Substitutions in a minibinder against a Moniliophthora roreri protease domain

This site posed a problem of mixed chemistry: exposed aromatic and aliphatic side chains lay among glutamates, arginines and polar loops. A binder had to cover the oily patches while leaving the neighbouring polar groups either paired or in water. The target was the ubiquitin-like protease family profile domain-containing protein of Moniliophthora roreri.

Target sequence: MSTPLRVPLVVFQHDLKGHTTRTEHWCLVALFSRERATVFELIGNSDTYGYVCSDSNNFHSSYPSLRGGVKVGSVPENRVEWLKKVLGTVGIHKYDVRRFDCQFWVLAALNMLGSTKLRGVKGNEIVLDGLNEAAIRFELFEERERWERGDDTFQEREYSS

Starting minibinder, 78 residues: GEISRDEFREIMADQDNLAIIIFLYKEEAGKPLTEKRQELLEELMSKLDPEQQQEIEDAADFFYEEYGNKSNRRFFRQ

The predicted pose of the binder on its target:
Amino acid sequence: MSTPLRVPLVVFQHDLKGHTTRTEHWCLVALFSRERATVFELIGNSDTYGYVCSDSNNFHSSYPSLRGGVKVGSVPENRVEWLKKVLGTVGIHKYDVRRFDCQFWVLAALNMLGSTKLRGVKGNEIVLDGLNEAAIRFELFEERERWERGDDTFQEREYSS
Amino acid sequence: GEISRDEFREIMADQDNLAIIIFLYKEEAGKPLTEKRQELLEELMSKLDPEQQQEIEDAADFFYEEYGNKSNRRFFRQ
Repeated sequence: MSTPLRVPLVVFQHDLKGHTTRTEHWCLVALFSRERATVFELIGNSDTYGYVCSDSNNFHSSYPSLRGGVKVGSVPENRVEWLKKVLGTVGIHKYDVRRFDCQFWVLAALNMLGSTKLRGVKGNEIVLDGLNEAAIRFELFEERERWERGDDTFQEREYSS
Repeated sequence: GEISRDEFREIMADQDNLAIIIFLYKEEAGKPLTEKRQELLEELMSKLDPEQQQEIEDAADFFYEEYGNKSNRRFFRQ
């Protein structure tokens, strides 16, 4: 059994210019390098919400709306294709009338991934760092402040070259 | 604490409220705010009536318990 390369699992935020209630869109990202990423996210509005996953080779350079991110775990790179499939099972619930949205989807995804039944065998498991919602929101706020000051945000610090 | 997680989330949905909550948390934790942040906090608080100020302070207490108490930070179990 080999020890696969592990990459950070990150919650990134995007500026949502013109939106009324939330100022940021969240996505979950397996970040292989500053530019190479797999992005998992809920897109659409309350009538059209859908799960989308996509691969990017220009993540940092293509998304000028990025406002930083917070590492929430790590994933072996050979588990990313499995992760695409399992994240498609996160419920998009209408009973969550408290405005189930892209941020709530990310939190639900992390809760589902925290299940012991979804982790892996030793050495090939998805690892979550155990940050709660308050911790994620605090760190994302600090990341936006860093962006506003012109300081490096997560992907720039993690992959400085 | 005095508010539910759902109430906390509703309060945090507003960008200005989130900023207030984080700034109040930093003051509670003994972490100095910059002059720019202090001025913003004062401006934002001045727009709130006493009931709104109490709601924000309750939300800041909830935040302090969820973030500042390391035993409460673990939301996602492995």

All structures and binding outcomes here were computed, and none was measured.

At the start, the binder's first helix lay against target Phe104, Glu133 and Arg137, its second and fourth helices covered the surface around target Phe138 and Phe141, and its C-terminal tail reached toward target Leu110. Each variant was made from the parent sequence, meaning the best design so far, and compared with it.

In I22F/F76I, the substitutions fell on binder Ile22, which rested on target Phe138 and Phe141 from the second helix, and on tail residue Phe76, which lay among target Leu107, Leu110, Leu131 and Ile136. The predicted verdict was destabilizing for binding. No reliable pose emerged, so neither change could be singled out, and both were dropped.

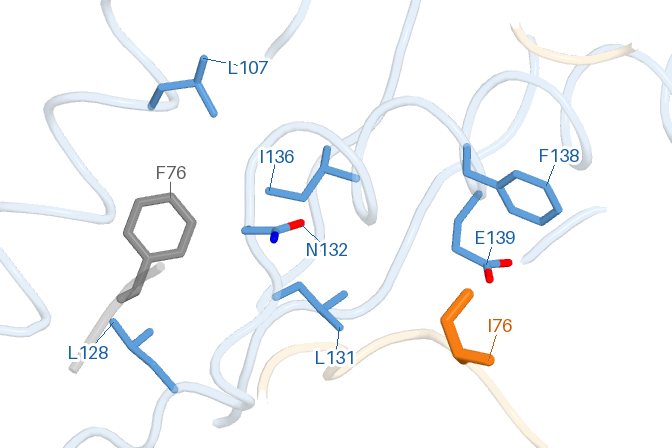
F76I overlaid on the earlier pose near target Leu107, Leu131 and Ile136, with the old side chain gray, the new one orange and target residues blue. Dashes in these pictures mark polar contacts in a single prediction; only those that persist from model to model count as bonds in the text.

R77P replaced a tail arginine that had no lasting contact with the target. The result was improved predicted binding, and the variant became the parent sequence. Pro77 made no lasting contact either, leaving the gain unexplained, although proline may have restricted the tail's motion.

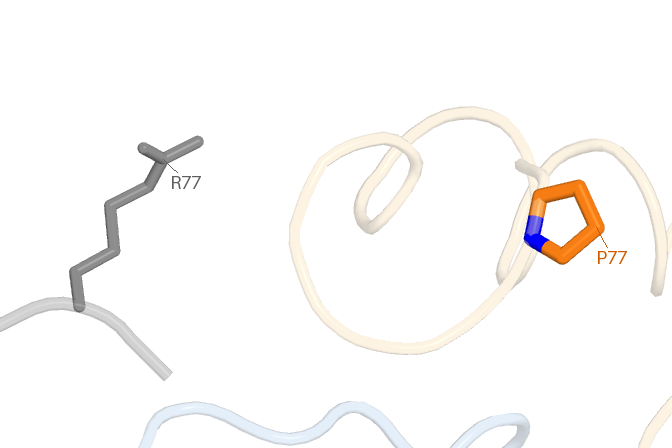
R77P, with the old binder overlaid on the new pose and no target residue close enough to draw.

D14E/K26R/F76Q altered binder Asp14, a loop residue grazing target Thr21; Lys26, which lay on target Phe138 and paired with Glu142; and Phe76, which had no steady partner in this parent sequence. Predicted affinity came out far behind. The complex could not be modelled with confidence, and the cause remained open.

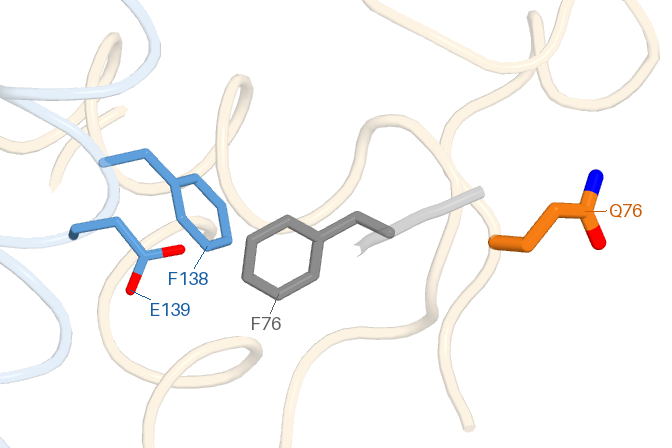
F76Q overlaid on the earlier pose, with target Phe138 and Glu139.

F23Q/Y67E put polar side chains in place of binder Phe23, on target Phe141, and fourth-helix Tyr67, on target Ala134, Ala135 and Phe138. The variant was predicted to bind far worse and had no dependable pose. Loss of aromatic cover over the hydrophobic patch was a plausible cause.

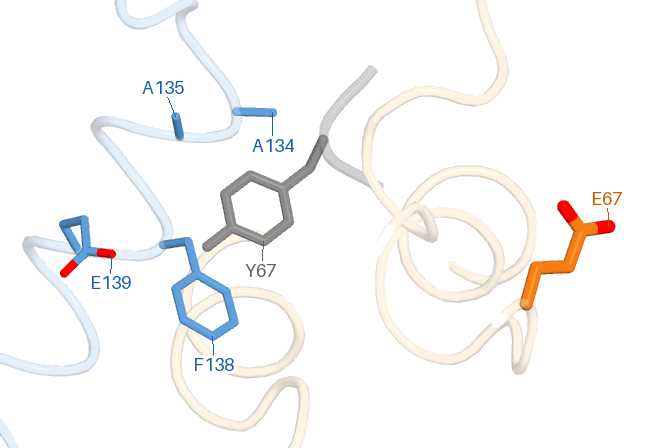
Y67E overlaid on the earlier pose, with target Ala134, Ala135, Phe138 and Glu139.

R9K/E10R/D14E changed the binder's first helix and following loop, where Arg9 lay on target Phe104 and paired with Glu133, Glu10 touched target Arg98, and Asp14 grazed target Thr21. The modelled complex was much weaker, with no settled geometry. Shortening Arg9 or putting a positive charge beside target Arg98 could each have contributed.

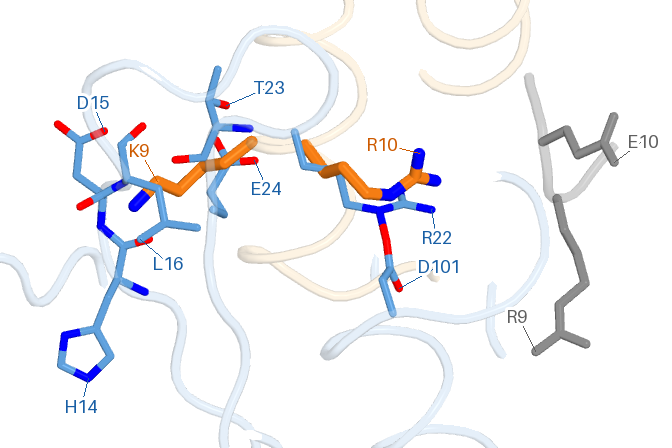
R9K/E10R overlaid on the earlier pose, near target Asp15, Arg22, Glu24 and Asp101.

I22F/Y67I/F76Q enlarged binder Ile22 and shrank Tyr67, both of which touched target Phe138, and replaced the unengaged Phe76. Computed binding fell sharply, and no trustworthy pose remained. The reshaped surface may have fitted target Phe138 poorly, but the effects could not be separated.

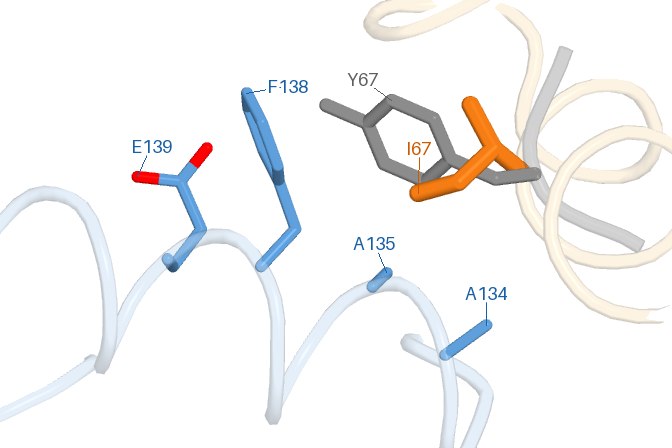
Y67I with target Ala134, Ala135, Phe138 and Glu139.

D14E/Q15E lengthened binder Asp14, near target Thr21, and put an acid in place of Gln15, which brushed target Thr23, Glu24, Phe141 and Arg144 from the start of the second helix. The pair was predicted to be strongly destabilizing for binding. Without a reliable pose, repulsion from target Glu24 was only a possible explanation.

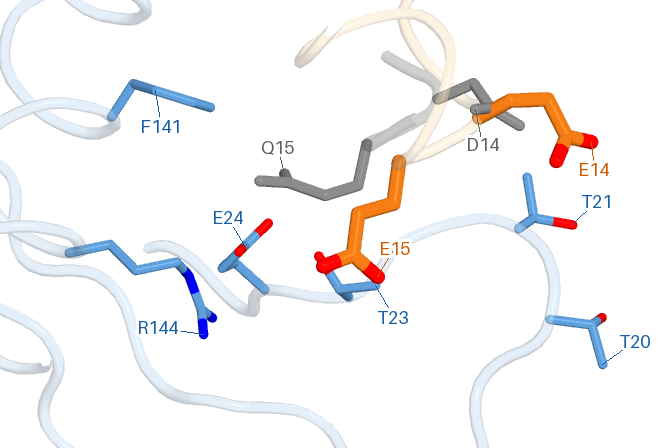
D14E/Q15E with target Thr21, Thr23, Glu24, Phe141 and Arg144.

F23Y added a hydroxyl to the second-helix ring that rested on target Phe141. Predicted binding improved, and the substitution was kept. Tyr23 preserved the packing and formed a hydrogen bond to target Glu145. Tyrosine probably suited this boundary because it could serve an aromatic neighbour and an acidic one together.

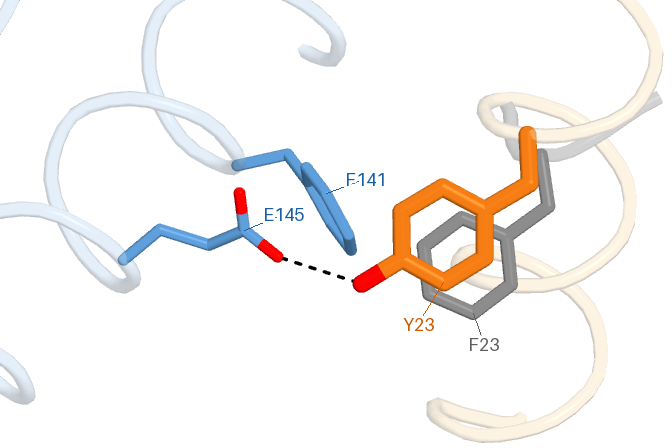
F23Y with target Phe141 and Glu145.

R5L/F76Q replaced binder Arg5, in glancing contact with target Glu133, and Phe76, which now lay against target Leu110, Asn111, Gly114, Leu128 and Gly130. Expected affinity trailed the parent sequence by a wide margin. Neither new residue held a contact, and binder Asn72, Arg73 and Phe75 lost their backbone hydrogen bonds with target Asn132 or Gly130, suggesting that the tail had come loose.

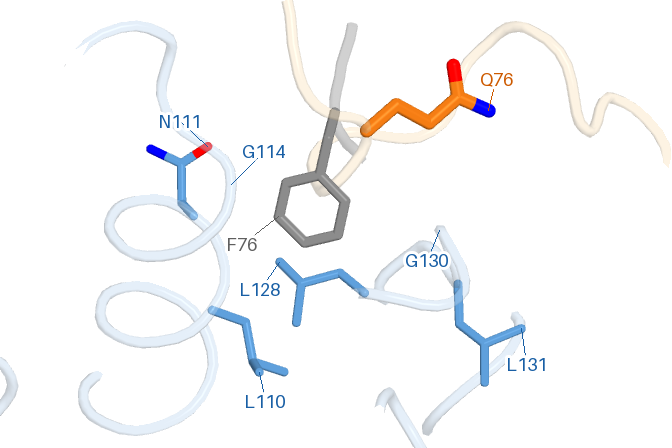
F76Q with target Leu110, Asn111, Gly114, Leu128 and Gly130.

F75Y/F76L changed that same Phe76 along with binder Phe75, which touched target Leu107, Leu131, Asn132 and Glu133 and shared a backbone hydrogen bond with Gly130. The variant was predicted to bind better, and both substitutions were carried forward. Tyr75 kept that bond, gained one to the backbone of target Leu107, and reached target Leu110 and Asn111, while Leu76 only brushed Asn111. The tyrosine appeared to take over part of Phe76's role, though neither change was tested alone.

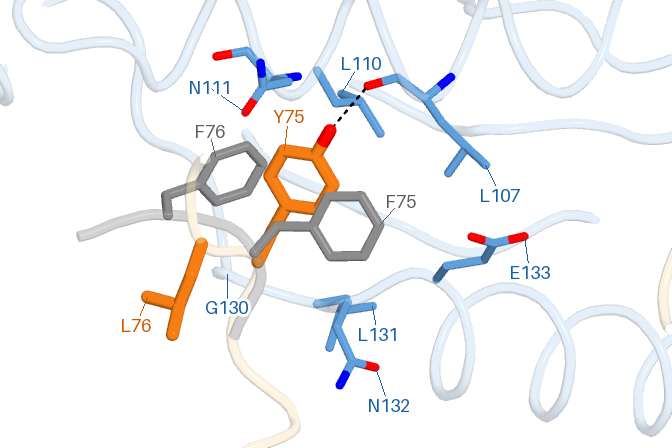
F75Y/F76L with target Leu107, Leu110, Asn111, Gly130 and Leu131.

A13E/N72L/Y75L altered binder Ala13, which skimmed target Arg22 and Thr23; Asn72, which had a backbone hydrogen bond to target Asn132; and the new Tyr75. The predicted complex was far weaker and its arrangement uncertain. Leucine could not have supplied the tyrosine's ring or hydroxyl, but the other substitutions may also have mattered.

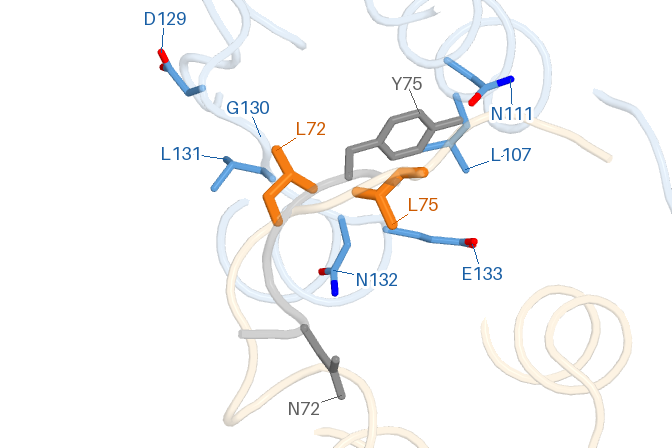
N72L/Y75L overlaid on the earlier pose, near target Leu107, Asn111, Gly130 and Asn132.

R73G removed the side chain of a tail residue bonded backbone to backbone with target Asn132. Modelled binding dropped steeply. Gly73 held no contact, binder Asn72 lost its bond to Asn132, and binder Tyr75 and Lys26 left target Leu110 and Phe138, respectively. Glycine can make the same backbone bond in principle, so its flexibility was the likelier problem.

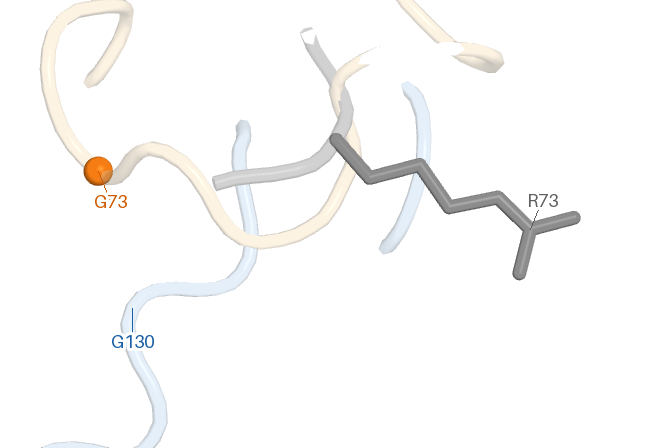
R73G near target Gly130, with the old binder overlaid on the new pose.

Y23F/Y67F/Y75L replaced binder tyrosines that combined packing with hydrogen bonds to target Glu145, Glu139 and the Leu107 backbone, respectively. The computed verdict was severe destabilization of binding, with no credible pose. That fitted a role for the hydroxyls, although position 75 also lost its ring.

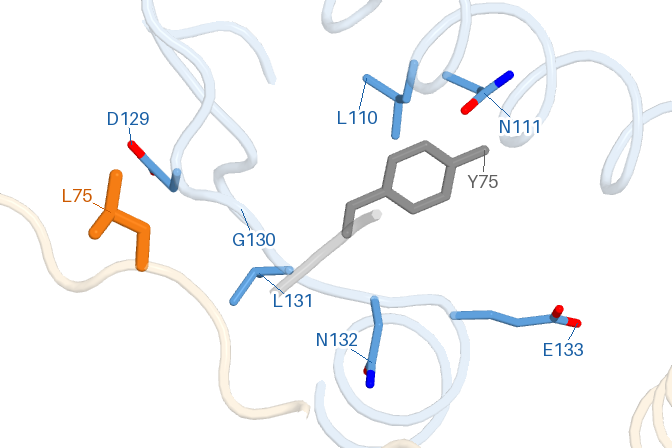
Y75L overlaid on the earlier pose, near target Leu110, Asn111, Gly130 and Leu131.

R9K, on its own, kept the charge of the binder arginine that lay on target Phe104 and paired with Glu133. The prediction was much poorer binding. Lys9 retained the salt bridge but lost Phe104; binder Asp6 also lost its salt bridge to target Arg99, and Tyr75 its contact with target Asn111. Charge alone seemed insufficient, probably because arginine's flat guanidinium group lies better against an aromatic ring.

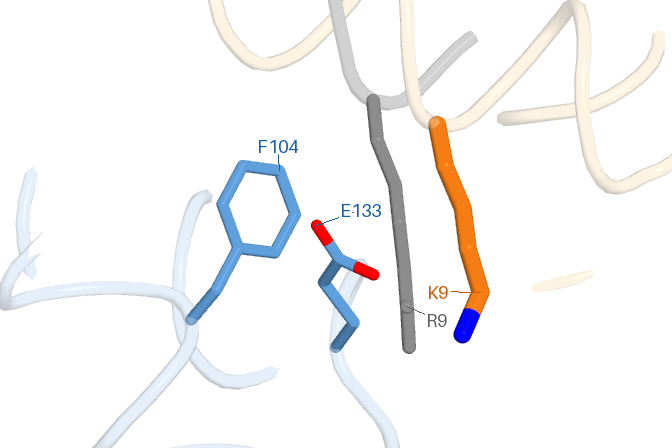
R9K with target Phe104 and Glu133.

Q15R/L18E/A19T remade the start of the second helix, where Gln15 contacted target Arg22, Leu18 lay on target Arg137 and Phe141, and Ala19 also met Phe141. Predicted affinity came out ahead, giving a new parent sequence. In a shifted pose, Arg15 formed salt bridges with target Asp15 and Glu24 and hydrogen bonds to the backbone of target Thr21 and Arg22. Glu18 and Thr19 both touched Phe141, and binder Arg5 and Phe8 engaged target Glu133 and Arg137, respectively. The new network around Arg15 plausibly outweighed lost tail contacts and some close like charges, but its share was not isolated.

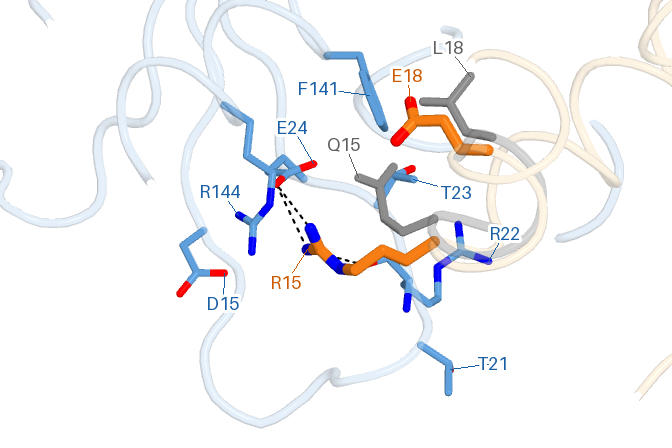
Q15R/L18E with target Asp15, Thr21, Arg22, Glu24, Phe141 and Arg144.

R9S/F63R/Y75F changed binder Arg9, still on target Phe104 and Glu133; fourth-helix Phe63, on target Ala134 and Phe138; and Tyr75, now on target Leu131 and bonded to the Asp129 backbone. The variant was expected to bind far worse and could not be placed reliably. Losing the arginine, charging a hydrophobic contact and removing the hydroxyl were all possible causes.

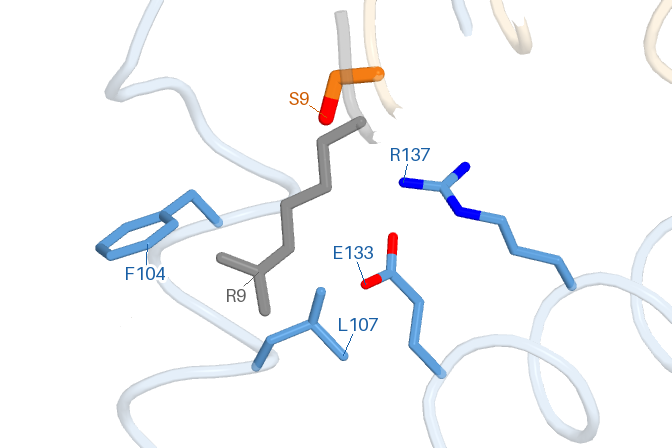
R9S with target Phe104, Leu107, Glu133 and Arg137.

A13K/R37Q/E66D replaced binder Ala13, now backbone-bonded to target Thr23; third-helix Arg37, paired with target Glu145; and fourth-helix Glu66, which contacted target Asn132 and Ala134 close to the like charge of Glu133. The modelled complex was tighter, and all three were retained. Lys13 added hydrogen bonds to the backbone of target Val97 and Arg98, Gln37 hydrogen-bonded to Glu145, and Asp66 still held Asn132 and Ala134. Binder Tyr75 regained target Leu110, while Glu10 lost a salt bridge to target Arg98. Lysine's reach or reduced repulsion from the shorter acid may have supplied the gain.

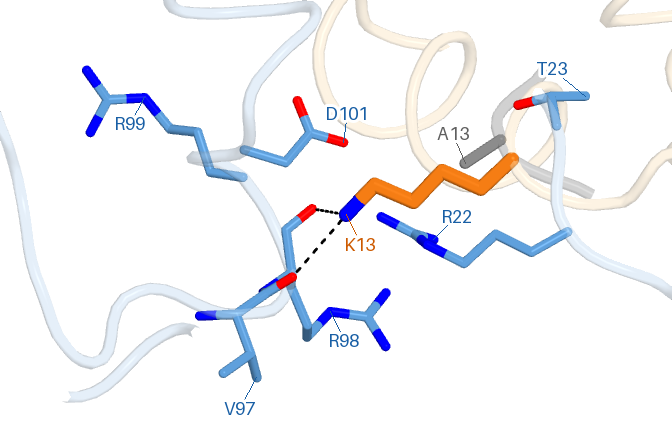
A13K with target Arg22, Thr23, Val97, Arg98 and Asp101.

R5W/F63M exchanged binder Arg5, paired with target Glu133, and Phe63, on target Ala134 and Phe138. Predicted binding went down. Trp5 touched Glu133 without a salt bridge, and Met63 kept the same partners as phenylalanine. Binder Phe8 left target Arg137, and Lys13 and Arg15 lost backbone bonds to target Thr23 and Thr21, suggesting that the first helix and its adjoining turn were less well seated.

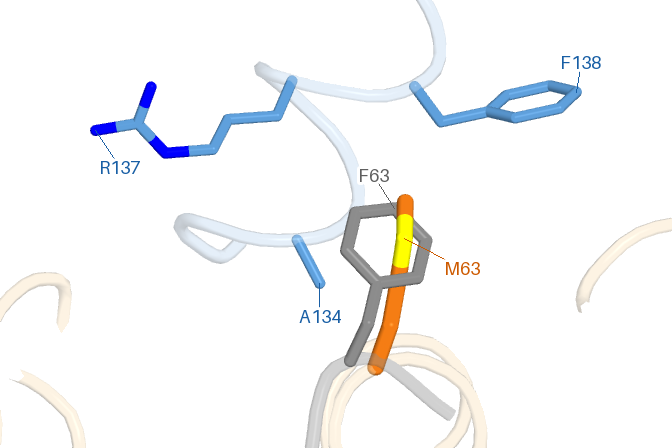
F63M with target Ala134, Arg137 and Phe138.

I22D put a carboxylate where the binder's isoleucine met target Phe138 and Phe141. It was predicted to be strongly destabilizing for binding and yielded no convincing pose. The likely cost was lost hydrophobic packing together with a charge forced against aromatic rings.

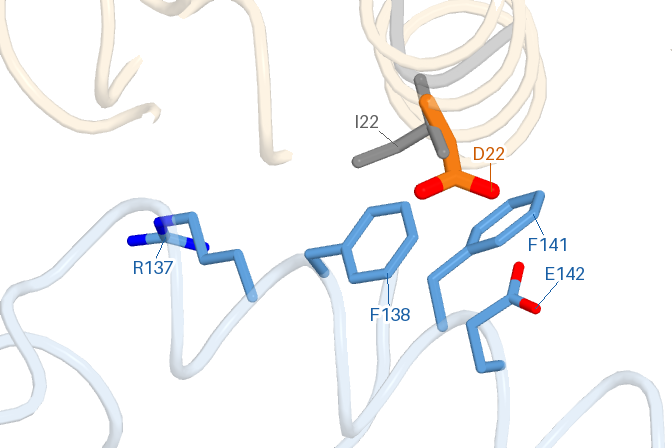
I22D overlaid on the earlier pose, with target Arg137, Phe138, Phe141 and Glu142.

The best design carried A13K/Q15R/L18E/A19T/F23Y/R37Q/E66D/F75Y/F76L/R77P. It was predicted to bind far better than the starting minibinder, with a confidently modelled interface.

Final sequence: GEISRDEFREIMKDRDNETIIIYLYKEEAGKPLTEKQQELLEELMSKLDPEQQQEIEDAADFFYEDYGNKSNRRYLPQ

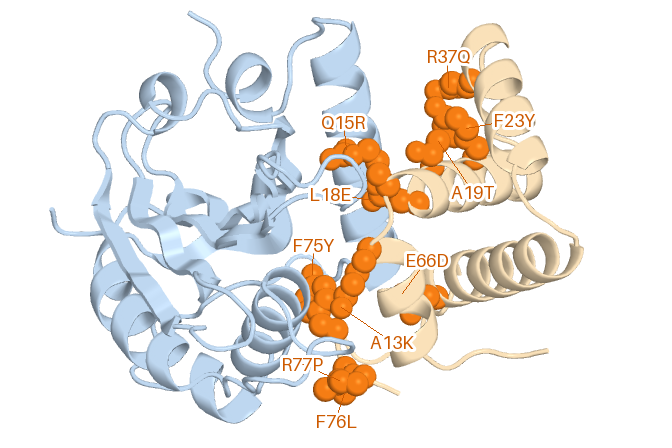
The whole final complex, with the target pale blue, the binder pale orange and side chains that differ from the start as orange spheres.

The predictions favored a hydrophobic centre over target Phe138 and Phe141, supplied by binder Ile22, Tyr23, Tyr25, Phe63 and Tyr67. Single substitutions supported isoleucine over aspartate at 22, tyrosine over phenylalanine at 23, where it reached target Glu145, and arginine over lysine at 9, against target Phe104 and Glu133. Around this centre, the favored design had Arg15 facing target Asp15 and Glu24, Lys13 reaching the target's loop backbone, Gln37 at target Glu145 and a short acid at 66, though these arrived only in combinations. In the tail, the predictions favored proline at 77 and tyrosine at 75, near target Leu110 and Leu131, together with leucine at 76.

The clearest things to avoid in the binder were an acid at 22, lysine at 9 and glycine at 73. Charges at 63 or 67, glutamate at 14 or 15, leucine at 75, glutamine at 76 and loss of Arg5 appeared only in combinations predicted to bind worse, so the case against each was less certain.